Fitting a nanobody to an acidic surface on a MafI immunity protein

A surface that mixes greasy side chains with charged ones asks two things of a binder. It has to cover the leucines and aromatic rings, and it has to do so without stranding the neighbouring carboxylates away from water with no partner. That is the problem posed by this largely helical, glutamate-rich site on a MafI family immunity protein from Bradyrhizobium.

The target sequence, which may be one domain of the protein, is: MAIDRAVLWRQLKEGLTHLLDSMAPQLAAEDRKLVMEFIDNREFGLALEWLHSVIAEKNLRPSASEASEIQRLAALMHIELP

The starting binder is a 124-residue nanobody: QVQLVESGGGLVQAGGSLRLSCAASGRTDSIVLTGWFRQAPGKEREFVAAIRSNGGITYYADSVKGRFTISRDNAKNTVYLQMNSLKPEDTAVYYCAAFDYDYSGGTRRLHPYWGQGTQVTVSS

The predicted pose of the binder on its target:
Amino acid sequence: MAIDRAVLWRQLKEGLTHLLDSMAPQLAAEDRKLVMEFIDNREFGLALEWLHSVIAEKNLRPSASEASEIQRLAALMHIELP
Amino acid sequence: QVQLVESGGGLVQAGGSLRLSCAASGRTDSIVLTGWFRQAPGKEREFVAAIRSNGGITYYADSVKGRFTISRDNAKNTVYLQMNSLKPEDTAVYYCAAFDYDYSGGTRRLHPYWGQGTQVTVSS
Repeated sequence: MAIDRAVLWRQLKEGLTHLLDSMAPQLAAEDRKLVMEFIDNREFGLALEWLHSVIAEKNLRPSASEASEIQRLAALMHIELP
Repeated sequence: QVQLVESGGGLVQAGGSLRLSCAASGRTDSIVLTGWFRQAPGKEREFVAAIRSNGGITYYADSVKGRFTISRDNAKNTVYLQMNSLKPEDTAVYYCAAFDYDYSGGTRRLHPYWGQGTQVTVSS
């Protein structure tokens, strides 16, 4: 089975960018900027892992749709989020 | 199995410079990102700068961009933070952090290692 890499990367970039934009009101500017830079450098896993760690550390409140999107993106990348 | 030791902190007047060092030892070949974070009293720890192990791409917080430079000496397994044009607002404990990947069971997990921190105090 072959997953089209271009399709996967587009799904990851679009999903992560949308998630980041949606959560931006809760994020410090420096956290948002670092996650954005990871996305721009195709470090999609680091982007999600960093965002998740900020949510936990700073007690942020993602919406139900944001939480669902985090888990969907983690599954696409085979990432465990603690 | 990664140990990080920071050095180079101290007291400096505004406008001055310091260079922080972060020496890594142990199993360092799986580290993907090394960086600096800082925490001032009563504030949350914040990102300062990071450098990729692969390719050397660097990242900076806006508050330090143009003043701080992160670099890596692979032979010494050491990451540096050159801090120029220091301001009182830069006063904080500076922590080195290194991050590696663990691939267990087809999933990956990002694992951080932290140093004990070094105090930087910038007087006006």

All structures and binding changes here are computed, and none comes from the lab. Residues are numbered sequentially along each chain, without an antibody numbering scheme.

In the starting model, the nanobody's framework lays Phe37 against target Trp50 and Phe47 against target Leu34. Of its binding loops, CDR2 reaches the target's Leu34, Glu37, Phe38 and Glu43, while CDR3 covers Leu46, Glu49, Trp50 and the loop from His78 to Glu80. A script chooses the edits, all in the nanobody, and each mutant is compared with the working design, the best one so far.

Tighter or looser binding after changing asparagine 54 to glycine in CDR2? Looser, the prediction says. Asn54 has no lasting contact with the target, yet the mutant cannot be placed reliably on it. Contacts don't explain this, but the edit creates a run of three glycines, which may leave the loop too floppy.

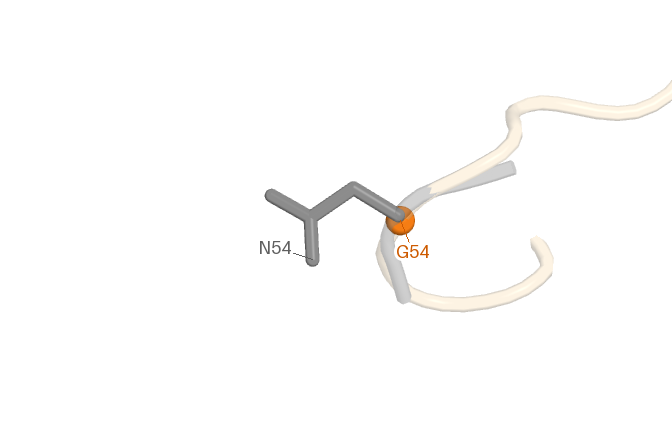
Asparagine 54 to glycine, with the old side chain gray and the new residue orange; target residues, blue in these close-ups, are too distant to be drawn here. Only one of the repeated predictions is pictured each time, with dashes for its possible hydrogen bonds; the text counts only contacts that most of the models share.

Is predicted binding better after changing serine 104 to glycine in CDR3, or not? No, it's worse. Ser104 also has no steady partner on the target, and the mutant's position is again uncertain. This edit likewise makes three glycines in a row, so the cost may lie in loop flexibility.

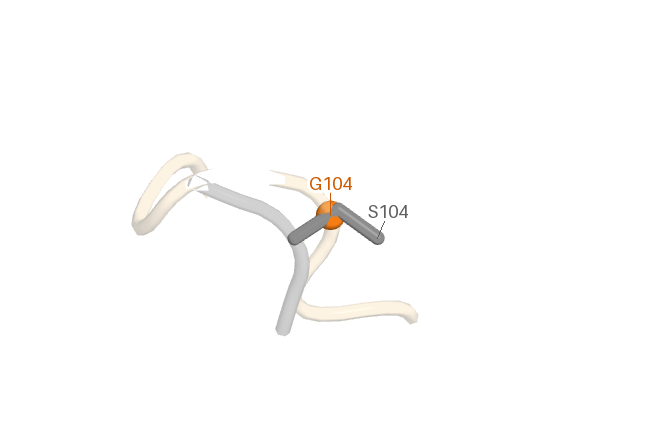
Serine 104 to glycine, with no target residue near enough to draw.

Would changing arginine 108 to serine, in CDR3, hurt the binder's grip? Yes, it is expected to weaken binding. Arg108 forms a salt bridge with target Glu49, rests against Ile79, and makes backbone-to-backbone hydrogen bonds with His78 and Glu80. The mutant finds no convincing fit. Serine could in principle keep the backbone bonds, so the arginine's charge and reach probably help hold this stretch in place.

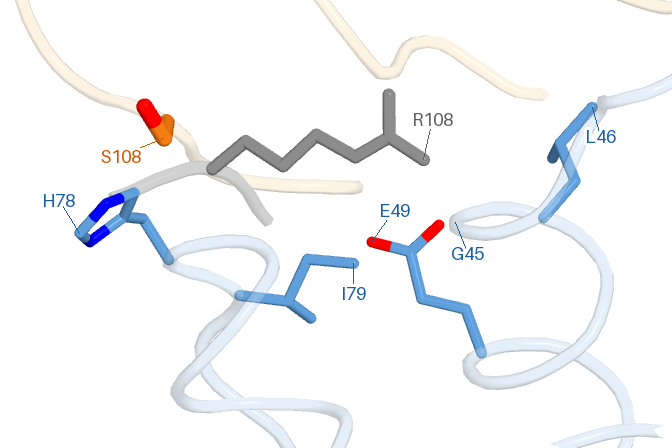
Arginine 108 to serine, laid onto the earlier design's pose, beside target Leu46, Glu49, His78 and Ile79.

Tighter or looser after changing tyrosine 59 to tryptophan in CDR2, with arginine 108 to lysine and arginine 109 to lysine in CDR3? Looser, as modelled. Tyr59 lies across target Leu34, Glu37 and Phe38, and the arginines pair with Glu49 and Glu80 respectively. No dependable arrangement replaces these contacts. Tryptophan may be too bulky, and lysine lacks arginine's flat, forked tip for holding a carboxylate, but the edits can't be judged separately.

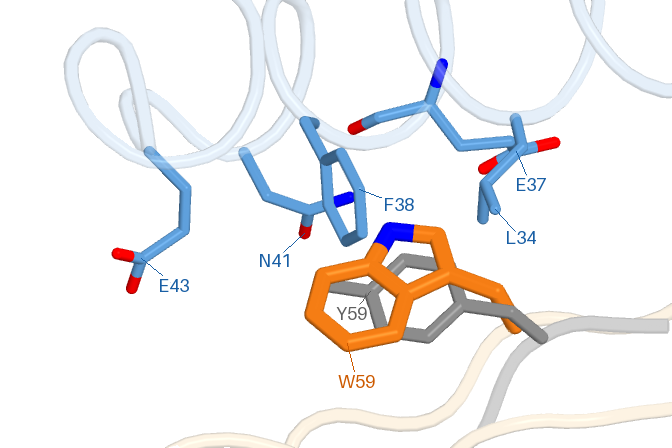
Tyrosine 59 to tryptophan, near target Leu34, Glu37 and Phe38.

Is binding better after changing leucine 110 to proline in CDR3, or not? It is predicted to be worse. Leu110 sits against target Leu46 and Glu49, and with proline the complex becomes uncertain. Proline has less hydrophobic reach and restricts the backbone, which could also disturb nearby Arg108.

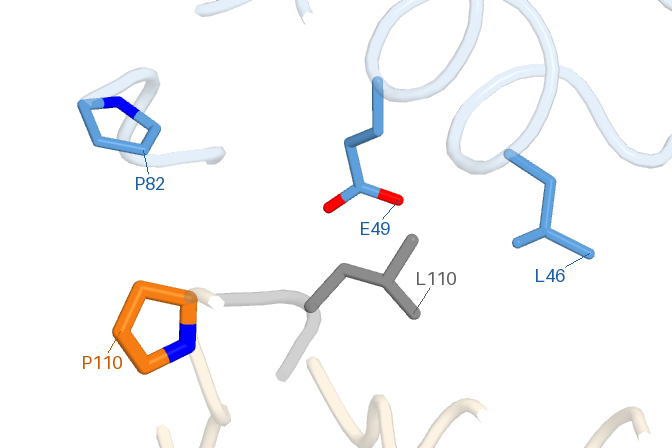
Leucine 110 to proline, laid onto the earlier design's pose, with target Leu46, Glu49 and Pro82.

Would it hurt the grip to change leucine 33 to tryptophan in CDR1, plus phenylalanine 99 to tryptophan and tyrosine 101 to valine in CDR3? Yes, computed binding weakens. Beforehand, Leu33 grazes target Phe38 and Trp50, Phe99 leans on Trp50, and Tyr101 brushes Leu46 and Glu49. Afterwards the binder has no clear placement. Two new tryptophans might crowd the target's rings, though losing the tyrosine could matter too.

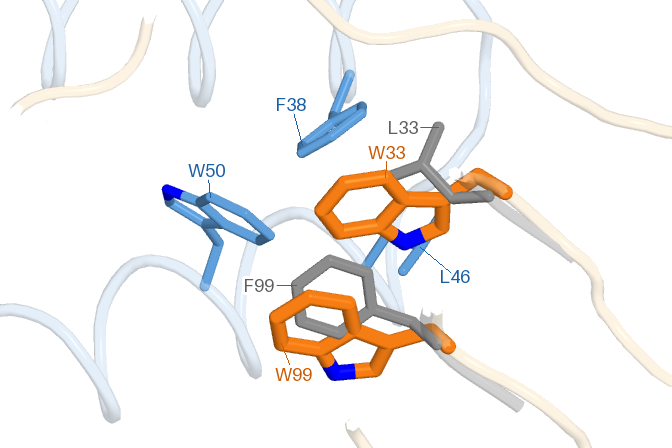
Leucine 33 to tryptophan and phenylalanine 99 to tryptophan, laid onto the earlier design's pose, with target Phe38, Leu46 and Trp50.

Tighter or looser after changing aspartate 102 to glutamate in CDR3? Tighter, by prediction, and this mutant becomes the working design. The edit keeps the charge and lengthens the side chain by one carbon. Neither residue holds a steady contact with the target, so the interface offers no direct explanation.

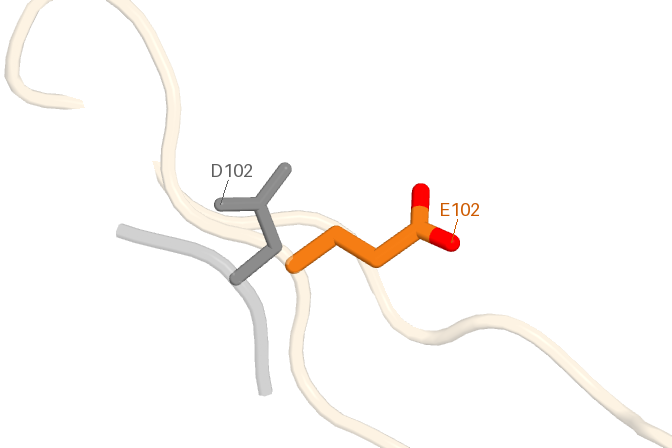
Aspartate 102 to glutamate, with no target residue close enough to show.

Does binding improve after changing arginine 108 to tyrosine in CDR3, or not? No, it is predicted to be far worse. The model no longer settles on a complex to replace the one in which Arg108 holds target Glu49 and the His78 to Glu80 loop. Tyrosine is large, but like serine it is uncharged, which suggests that bulk is no substitute for a positive tip on a flexible chain.

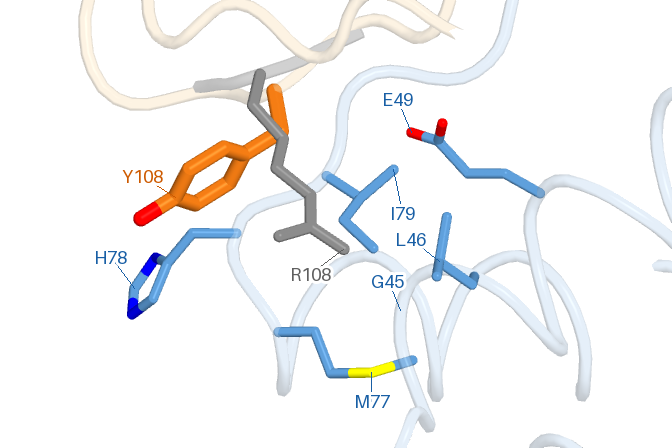
Arginine 108 to tyrosine, among target Leu46, Glu49, Met77, His78 and Ile79.

Would the grip suffer from changing asparagine 54 to glycine and glycine 55 to serine in CDR2, together with tyrosine 103 to phenylalanine in CDR3? No, it is expected to improve, and all three edits join the working design. None of these positions touches the target steadily, before or after. Elsewhere, binder Ile57 comes to rest against target Asn41, while binder Glu44 stops packing against target Lys58. Gly54 was unfavorable alone, but here Ser55 interrupts the glycine run. That may help, although this mutant can't assign the credit.

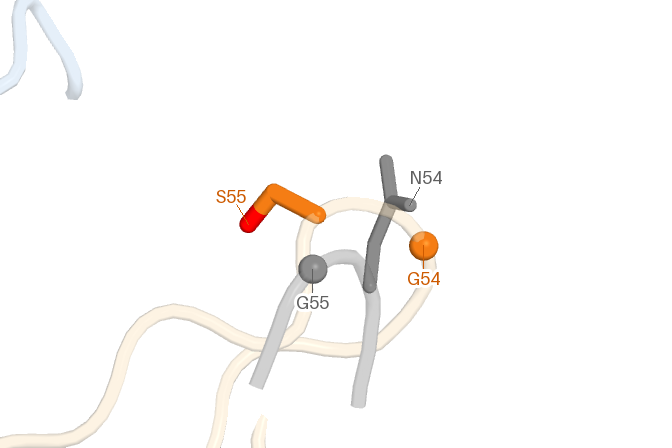
Asparagine 54 to glycine and glycine 55 to serine, with no target residue in drawing range.

Tighter or looser after changing arginine 52 to serine and tyrosine 59 to phenylalanine in CDR2, with arginine 108 to leucine in CDR3? Much looser, in the model. The edits remove the charges that pair Arg52 with target Glu43 and Arg108 with Glu49, along with the hydroxyl of the ring lying on Leu34, Glu37 and Phe38. No reliable binding mode emerges. Lost charge pairing is a plausible cause, so this says little about phenylalanine itself.

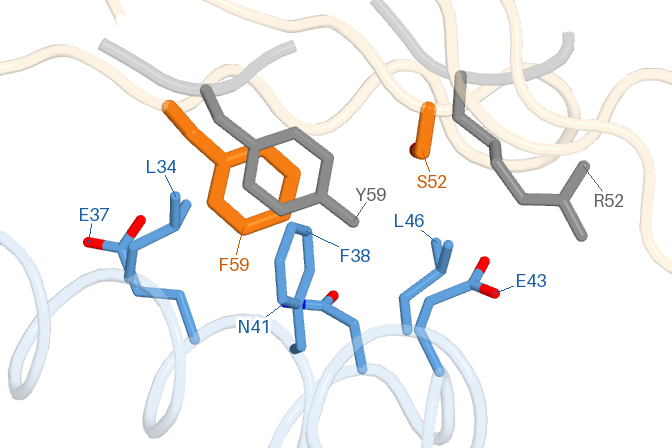
Tyrosine 59 to phenylalanine and arginine 52 to serine, with target Leu34, Glu37, Phe38 and Glu43.

Is binding better after changing proline 112 to aspartate, near the end of CDR3, or not? The prediction is that it's worse. Neither residue makes lasting contact with the target, leaving the cause open. Proline may brace the loop, and an extra negative charge may be unwelcome near an acidic surface.

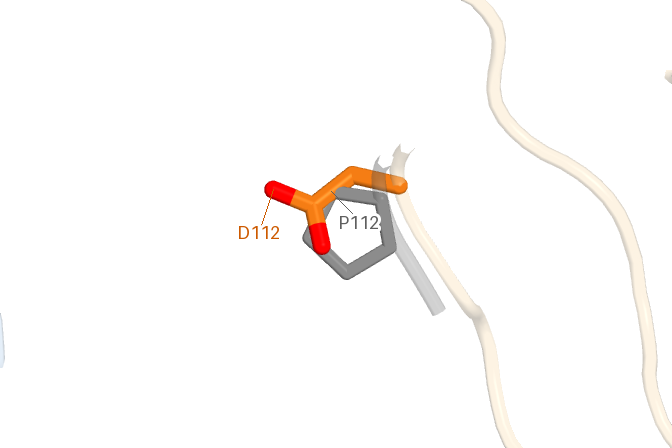
Proline 112 to aspartate, with no target residue near enough to appear.

Would it hurt to change valine 32 to glutamate in CDR1, tyrosine 59 to methionine in CDR2 and phenylalanine 99 to isoleucine in CDR3? Yes, predicted binding weakens greatly. In the working design, Val32 meets target Leu46, Tyr59 covers Leu34, Glu37 and Phe38, and Phe99 meets Trp50. The mutant can't be docked with any certainty. It brings a charge to a greasy contact and removes two aromatic rings, and any of these could contribute.

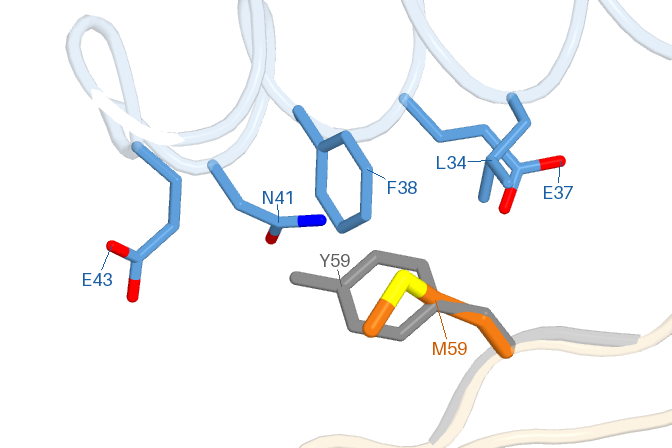
Tyrosine 59 to methionine, laid onto the earlier design's pose, near target Leu34, Glu37 and Phe38.

Tighter or looser after changing arginine 109 to tyrosine in CDR3? Far looser, as computed. By now Arg109 only skims target Glu49 and Glu80, and the tyrosine settles against Pro82 instead. That new contact apparently doesn't compensate. A positive charge near glutamates can be useful even without a close salt bridge, which may be what is lost.

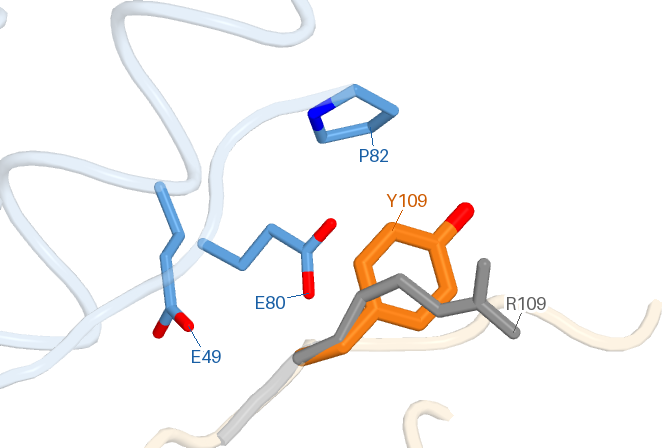
Arginine 109 to tyrosine, with target Glu49, Glu80 and Pro82.

Is binding better after changing tyrosine 59 to glutamine in CDR2, with phenylalanine 99 to histidine and leucine 110 to glutamine in CDR3, or not? It is modelled as much worse. The original side chains cover the target's hydrophobic Leu34, Phe38, Trp50 and Leu46, and the mutant has no well-defined seat there. Polar groups are costly to bury without hydrogen-bond partners, a likely problem for the set as a whole.

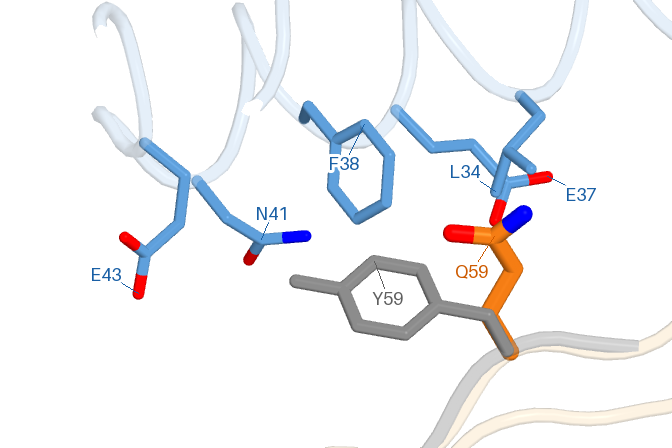
Tyrosine 59 to glutamine, laid onto the earlier design's pose, beside target Leu34, Glu37 and Phe38.

Would changing glycine 106 to asparagine, in CDR3, hurt the grip? No, the prediction improves, and the working design takes on Asn106. Both residues make only glancing contact with target His78. Elsewhere, binder Asp62 moves close to target Glu30 as binder Glu46 moves away, trading one like-charge pairing for another. These contacts don't account for the gain, though replacing a glycine may steady the loop leading to Arg108.

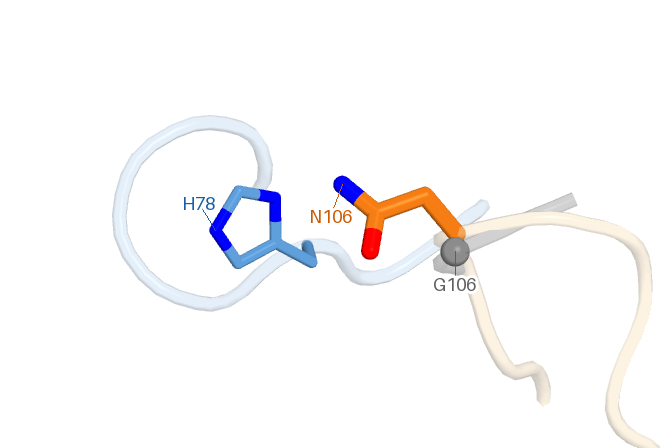
Glycine 106 to asparagine, next to target His78.

Tighter or looser after changing serine 55 back to glycine in CDR2? Much looser, by prediction. Neither residue has a steady target contact, so the effect seems indirect. The edit restores the three-glycine run seen with Gly54 alone, and it indicates that Ser55 matters in this background, perhaps by limiting the loop's motion.

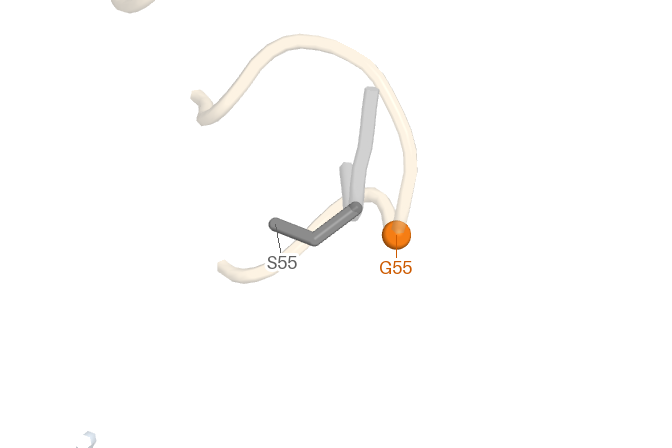
Serine 55 to glycine, with no target residue close enough to draw.

The best design overall therefore carries Gly54, Ser55, Glu102, Phe103 and Asn106. Its predicted binding is far better than that of the starting nanobody, although the modelled interface is only moderately confident.

Its sequence is: QVQLVESGGGLVQAGGSLRLSCAASGRTDSIVLTGWFRQAPGKEREFVAAIRSGSGITYYADSVKGRFTISRDNAKNTVYLQMNSLKPEDTAVYYCAAFDYEFSGNTRRLHPYWGQGTQVTVSS

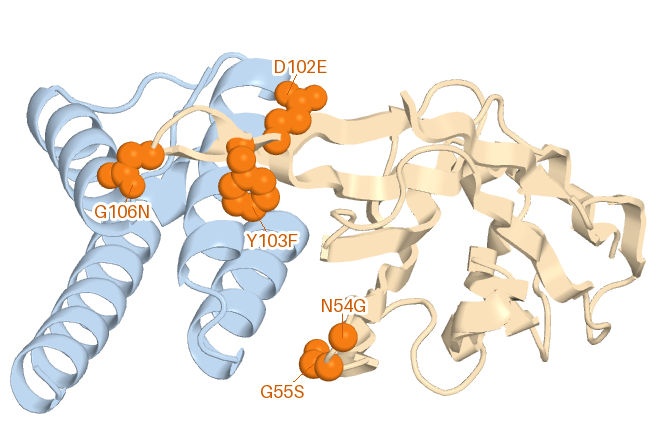
The final complex, with the target pale blue, the binder pale orange and the side chains that differ from the start shown as orange spheres.

The predictions favor a binder that covers this target's hydrophobic residues and meets its glutamates with arginines. The clearest case is in CDR3, where single edits support keeping Arg108 for target Glu49 and the His78 to Glu80 loop, Arg109 beside Glu80, and Leu110 against Leu46. Aromatic Tyr59 over target Leu34 and Phe38, Phe99 on Trp50, small hydrophobic Val32 and Leu33, and Arg52 at Glu43 also look worth keeping, though they were changed only in groups. The framework's Phe37 and Phe47 add hydrophobic cover, and its Arg45 and Asp62 pair with target Glu57 and Lys33, but those roles are untested.

The predictions argue against removing the arginines, putting polar or much larger side chains on the hydrophobic patch, swapping Pro112 for an acid, and creating runs of three glycines. The modelled gains all come from modest loop edits at positions that touch the target little or not at all, with the main contact residues left in place.